# Substitutions in a minibinder against an L7ae-like ribosomal protein

The starting design is a helical minibinder of 80 residues, modelled against the 50S ribosomal protein L7ae-like protein from Bacillota. All structures and binding effects described here come from computation, and none has been measured.

Target sequence: MIGDAERSKLQVGYKQAVRALNENKASKVFVAEDCDDHIKDGVSKIAMQSNTPVFFISTMKELGNMCKIEVGASCAVVLK

Starting design: SEFEELKEKAVSITRENFGLEVAIEAGTYFELLKFQAFKMAMVYANAVLEHIKGSPEKYKEIKEIMEKALKLAKEAAANQ

Backbone model:
Amino acid sequence: MIGDAERSKLQVGYKQAVRALNENKASKVFVAEDCDDHIKDGVSKIAMQSNTPVFFISTMKELGNMCKIEVGASCAVVLK
Amino acid sequence: SEFEELKEKAVSITRENFGLEVAIEAGTYFELLKFQAFKMAMVYANAVLEHIKGSPEKYKEIKEIMEKALKLAKEAAANQ
């Protein structure tokens, strides 16, 4: 889901994802299903409005693991 | 709920037979249905079905599950 070339363009967090989406710099966005509803709804709506591919990951723990960090992640974005 | 049971079944089958990336796409279909993003959800459904079309029995099973979920989501939207 996140390739080696994409890892150098990976940013983690709600603020990072929203900024990238609003600036049309996001190639794909990931959202954890178990994160705060306001975060999930906000990022998802913006991604849909910008036609950016979105992927829902079951848990913040799993998304954190995909991002190779020791904590859970609510969202992540891969830059164009 | 019946919707969540359909989601878990589709995600489990796709994960066990076709891997994590296909399962994430299948799960995303269900989450997009919850947002009533039906056109975008169908993009994900088609992507899943394209990935699994080489397995006719699993293709039919997943397609039926996704169609049931779509009907439930549309009924819920119509009642709002």

The binder sits mainly on its second helix. Its Glu21 hydrogen-bonds to the backbone of target Met1, and its Ile24 rests against target Met1, Phe55 and Ile57. Binder Thr28 and, from helix 3, Tyr44 hydrogen-bond to the backbone of a target strand, at Phe56 and Val54 respectively. Binder Leu32, Phe35, Ala37 and Met40 gather around Met48 on a target helix. Target Glu33 forms a salt bridge with binder Lys7 and also lies close to binder Glu31.

Each mutant is made from and compared with the current lead, which is initially the starting design.

1. The binder is modified through A37N, and its predicted affinity falls sharply. Binder Ala37, in the loop after helix 2, touches target Met48, whereas the asparagine mutant cannot be placed reliably on the target. That leaves no new contacts to explain the loss, and the substitution is set aside.

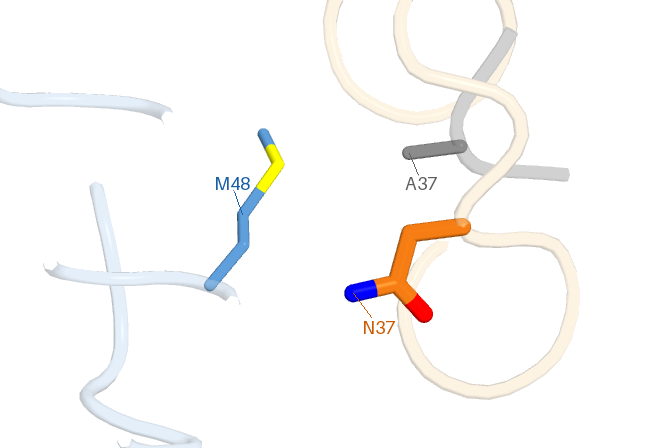
A37N beside target Met48, with the old side chain in gray, the new one in orange and the target residue in blue. These views use one predicted model apiece and draw its polar contacts as dashes; the text follows the consensus of the predictions, so the two can differ.

2. With M40T, the binder is predicted to grip the target about the same. Binder Met40, on helix 3, lies against target Met48. The shorter threonine only grazes that residue, and binder Phe35 loses its contact with it too. Some of the packing around Met48 therefore seems dispensable. The current lead keeps Met40.

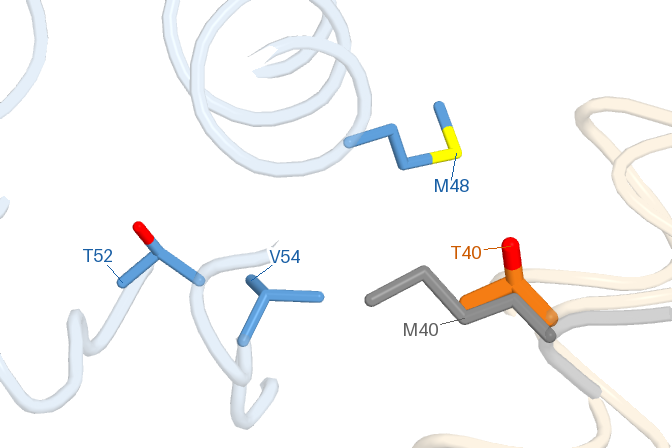
M40T with target Met48, Thr52 and Val54.

3. Summary for F35A: a large predicted setback. From helix 2, binder Phe35 spans Asp41, Ser44 and Met48 on the target helix and Phe56 on the target strand. With alanine, no dependable binding arrangement emerges, probably because a methyl group cannot fill the space the ring occupies.

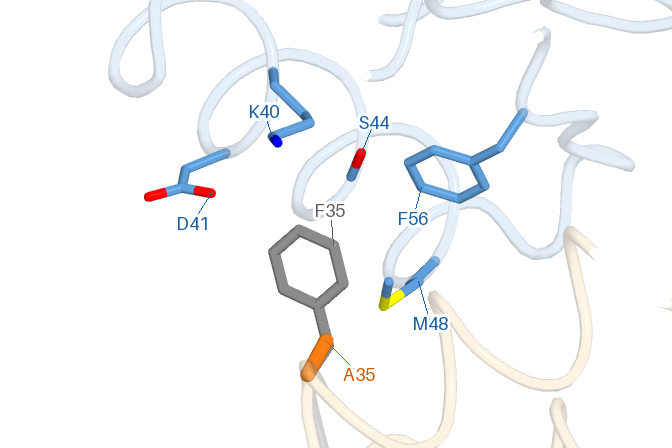
F35A laid onto the earlier design's pose, with target Lys40, Asp41, Ser44, Met48 and Phe56.

4. Following E31D, computed affinity decreases greatly relative to the current lead. Binder Glu31, on helix 2, lies against target Phe56 and Glu33, despite sharing the latter's charge. Aspartate keeps that charge on a shorter side chain, and the binder's placement becomes uncertain. Lost reach toward Phe56 is one possible cause.

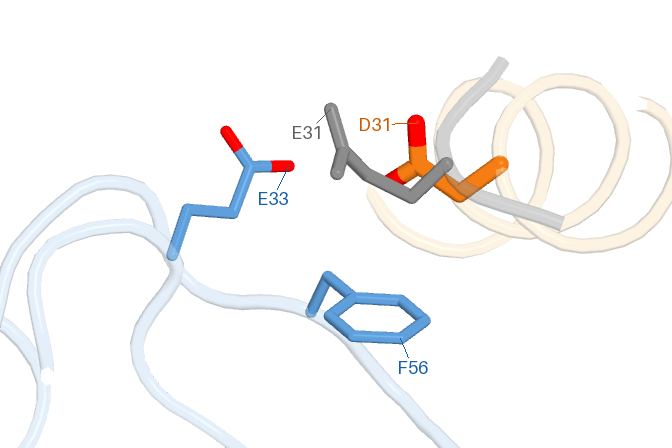
E31D with target Glu33 and Phe56.

5. Status of E25I: predicted affinity improves, and this mutant becomes the current lead. At binder position 25, on helix 2, glutamate and isoleucine both just brush target Phe55. A nonpolar side chain may be a better neighbour for that ring than a carboxylate, but the contacts themselves do not explain the gain.

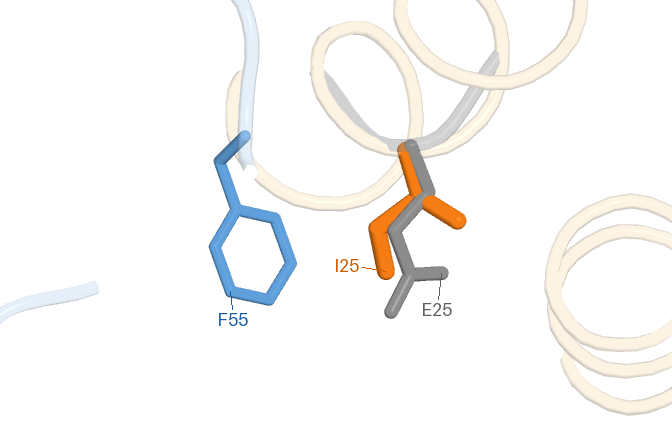
E25I with target Phe55.

6. The binder is altered through E31R, and its modelled affinity drops steeply. Arginine replaces binder Glu31's like-charge pairing with a salt bridge to target Glu33, and it still touches target Phe56. It also brings its positive charge near target Lys40. Reversing the charge may simply exchange one repulsion for another, and Glu31 stays.

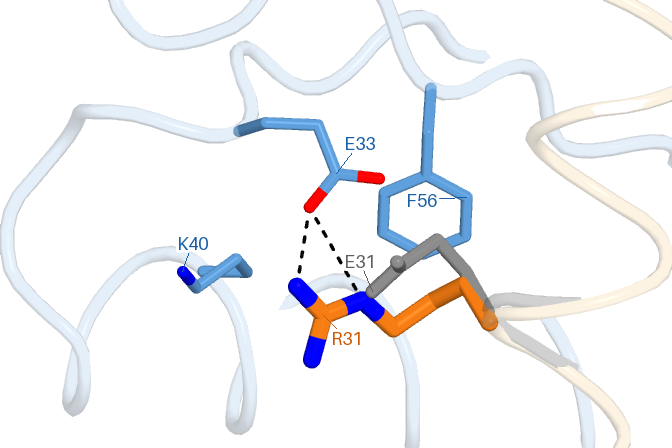
E31R with target Glu33, Lys40 and Phe56.

7. With E31N, the binder is expected to grip the target less well. Asparagine removes the charge of binder Glu31, hydrogen-bonds to target Glu33 and remains against target Phe56. These contacts look favorable and do not account for the loss, although asparagine, like aspartate, is shorter than the residue it replaces.

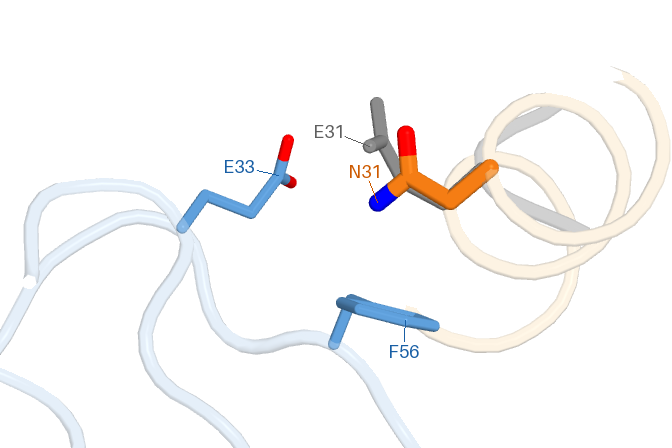
E31N with target Glu33 and Phe56.

8. Summary for L32T: a setback in predicted binding. Binder Leu32, on helix 2, contacts target Met48, as does the threonine, and binder Met40 gains a contact with target Asn51. The smaller, more polar threonine probably offers Met48 a poorer hydrophobic surface even while touching it.

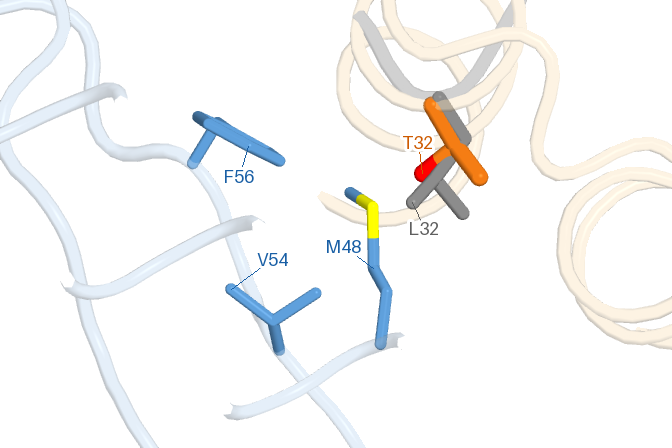
L32T with target Met48, Val54 and Phe56.

9. After F35G, predicted affinity falls far below that of the current lead. There, binder Phe35 touches target Asp41, Ser44, Lys45, Met48 and Phe56, while the glycine mutant yields no trustworthy complex. Glycine can weaken a helix, but helix-friendly alanine fares similarly, so the missing ring is the likelier cause.

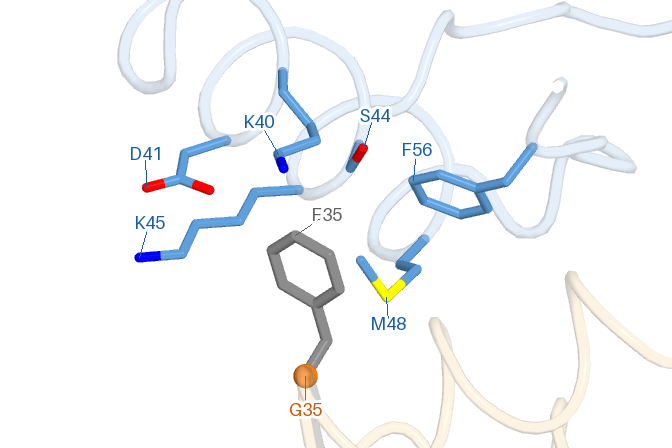
F35G laid onto the earlier design's pose, with target Lys40, Asp41, Ser44, Lys45, Met48 and Phe56.

10. Status of A37N, now made alongside Ile25: computed affinity improves, and the current lead becomes E25I/A37N. Alanine and asparagine both contact target Met48 from the binder loop, so the contacts offer no explanation. This design differs from the first mutant only by E25I. The reversal may reflect a dependence on that background, or uncertainty in the predictions.

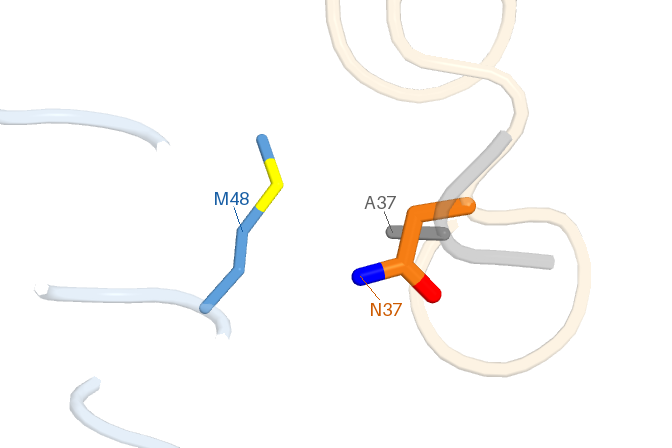
A37N with target Met48.

11. The binder is changed through S55H, and its predicted affinity holds steady. Neither serine nor histidine at this binder loop position makes a lasting contact with the target. Elsewhere, binder Ile25 settles against target Phe55, with no evident benefit. The substitution is not carried forward.

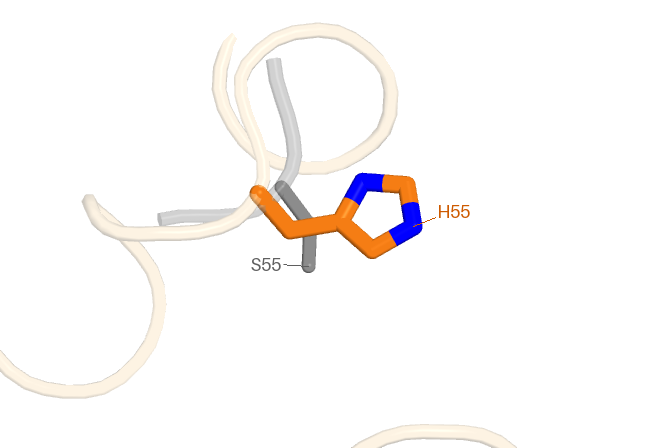
S55H, with no target residue close enough to be drawn.

12. With E31M, the modelled grip on the target weakens. Methionine keeps binder Glu31's contacts with target Glu33 and Phe56 without the charge, but the neighbouring contacts shift. Binder Phe35 gains target Lys40 and loses Ser44 and Lys45, binder Leu32 leaves target Met48, and binder Asn37 hydrogen-bonds to target Ser44. This rearrangement may cost more than removing the charge saves.

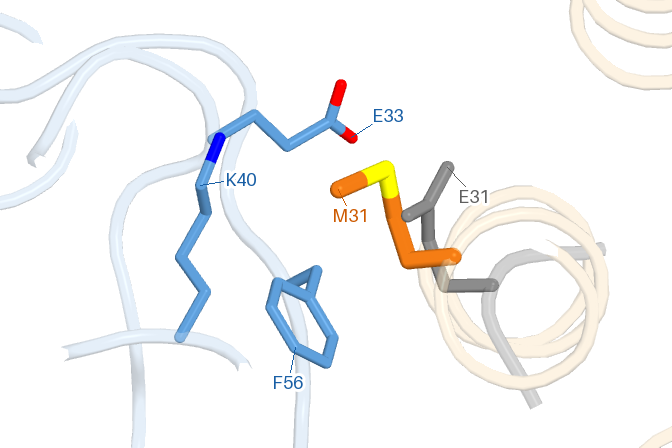
E31M with target Glu33, Lys40 and Phe56.

13. Summary for G27R: a predicted setback. Binder Gly27, on helix 2, has no consistent target contact, whereas arginine reaches target Glu33, Phe56 and Ser58 and forms a salt bridge with Glu33. The added contacts do not explain the loss, though immobilizing and desolvating a long, charged side chain could outweigh them.

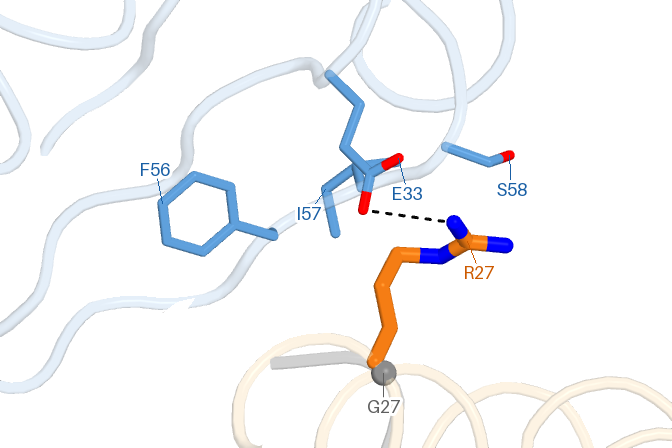
G27R with target Glu33, Phe56, Ile57 and Ser58.

14. Following L32D, expected affinity decreases sharply against the current lead. Binder Leu32 gives target Met48 a nonpolar partner, and with aspartate the binder finds no convincing position on the target. A carboxylate is costly to bury and probably suits this hydrophobic patch poorly.

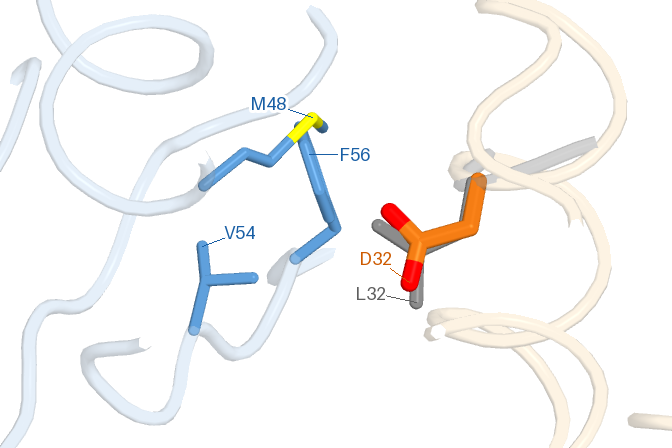
L32D laid onto the earlier design's pose, with target Met48, Val54 and Phe56.

15. Status of F35Y: predicted affinity improves, making E25I/A37N/F35Y the current lead. Binder Tyr35 keeps the ring's contacts with target Asp41, Ser44, Met48 and Phe56, gives up the one with Lys45, and adds a hydrogen bond to Asp41. The gain plausibly comes from keeping the aromatic packing while offering a hydroxyl to a polar edge of the site.

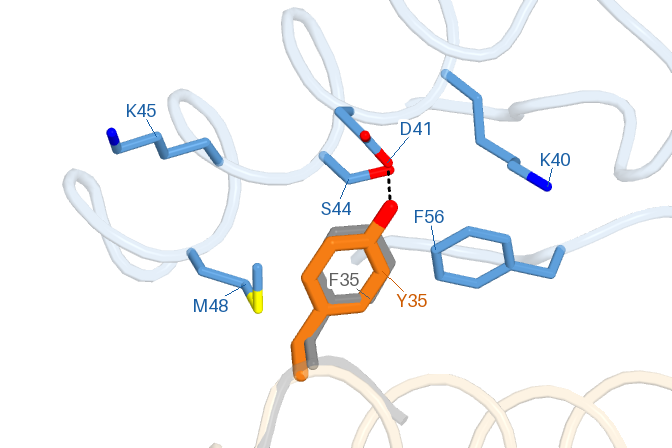
F35Y with target Lys40, Asp41, Ser44, Lys45, Met48 and Phe56.

16. The binder is modified through M42L, and its computed affinity stays about level. Binder position 42 is on helix 3, and neither methionine nor leucine engages the target persistently from there, which fits a neutral result. The current lead keeps Met42.

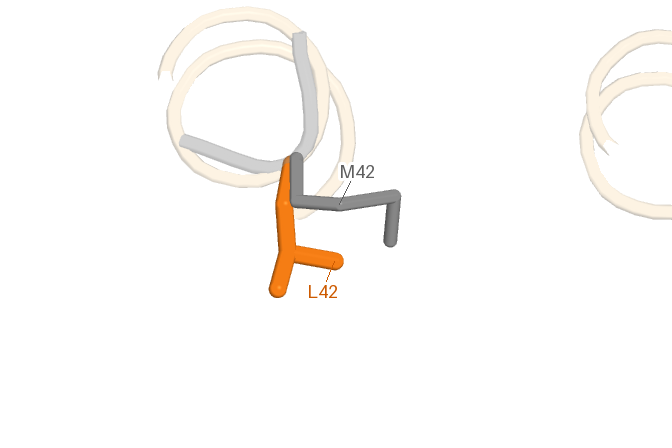
M42L, with no target residue near enough to be drawn.

17. With L32H, the binder is predicted to grip the target far worse. Histidine trades binder Leu32's contact with target Met48 for one with Phe56 and a hydrogen bond to the Val54 backbone. Binder Tyr35 and Met40 also lose target Met48, and binder Tyr44 loses its packing against target Val54. The polar ring appears to disturb more than its hydrogen bond repays.

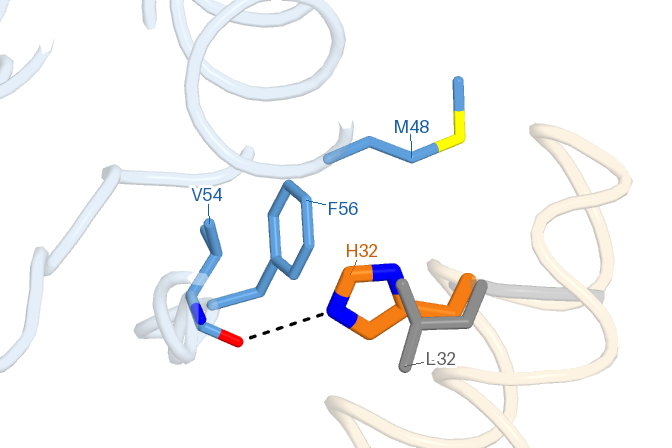
L32H with target Met48, Val54 and Phe56.

18. Summary for I24L: a large setback in modelled binding. Binder Ile24, on helix 2, fits among target Met1, Phe55 and Ile57, but the leucine mutant has no well-defined bound position. The two side chains match in size and differ in branching, which suggests that shape matters here. Ile24 is retained.

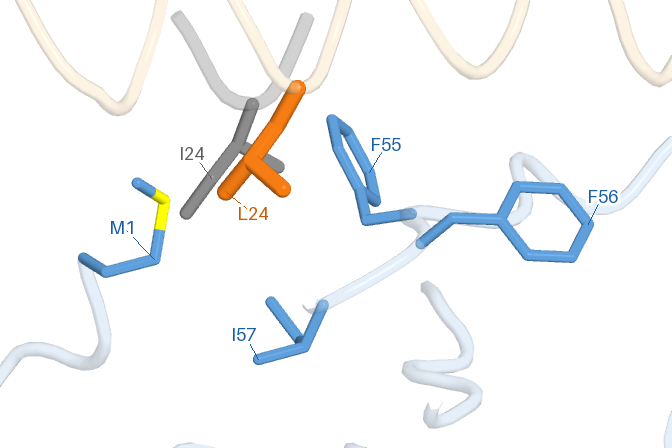
I24L with target Met1, Phe55, Phe56 and Ile57.

The best design overall is E25I/A37N/F35Y. It is predicted to bind far better than the starting design, and its interface is modelled with confidence.

Final design: SEFEELKEKAVSITRENFGLEVAIIAGTYFELLKYQNFKMAMVYANAVLEHIKGSPEKYKEIKEIMEKALKLAKEAAANQ

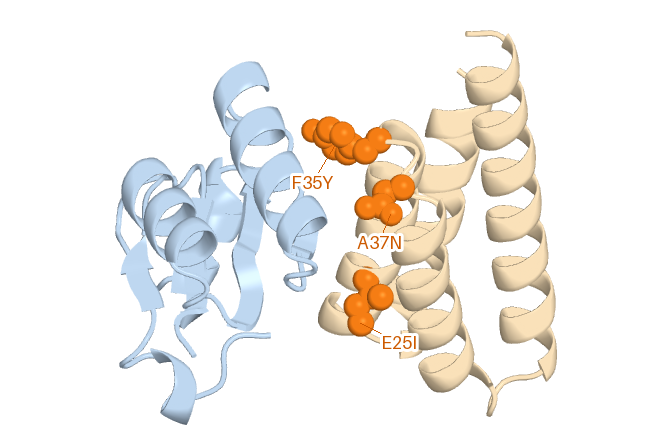
The whole final complex, with the target in pale blue, the binder in pale orange and the side chains changed by E25I/A37N/F35Y as orange spheres.

Against this target, the predictions favor a binder helix that covers the nonpolar surface formed by target Met48 and the strand from Val54 to Ile57. On the binder, they favor an aromatic ring at position 35, preferably tyrosine, which can hydrogen-bond to target Asp41. They also favor isoleucine at 24, leucine at 32 and glutamate at 31, where aspartate, asparagine, methionine and arginine all do worse despite glutamate's apparent conflict with target Glu33.

Binder Ile25 is preferred beside target Phe55, and binder Asn37 helps only in the background containing Ile25. Binder Lys7, Glu21, Thr28 and Tyr44 keep their polar contacts in the final design, but their importance is untested. Binder positions 40, 42 and 55 each tolerate the one substitution tried.

The predictions argue against removing the ring at binder position 35, placing polar or charged residues at 32, changing the branching at 24, or reaching for target Glu33 with arginine at 27 or 31. A new salt bridge or hydrogen bond is not enough on its own to raise predicted affinity.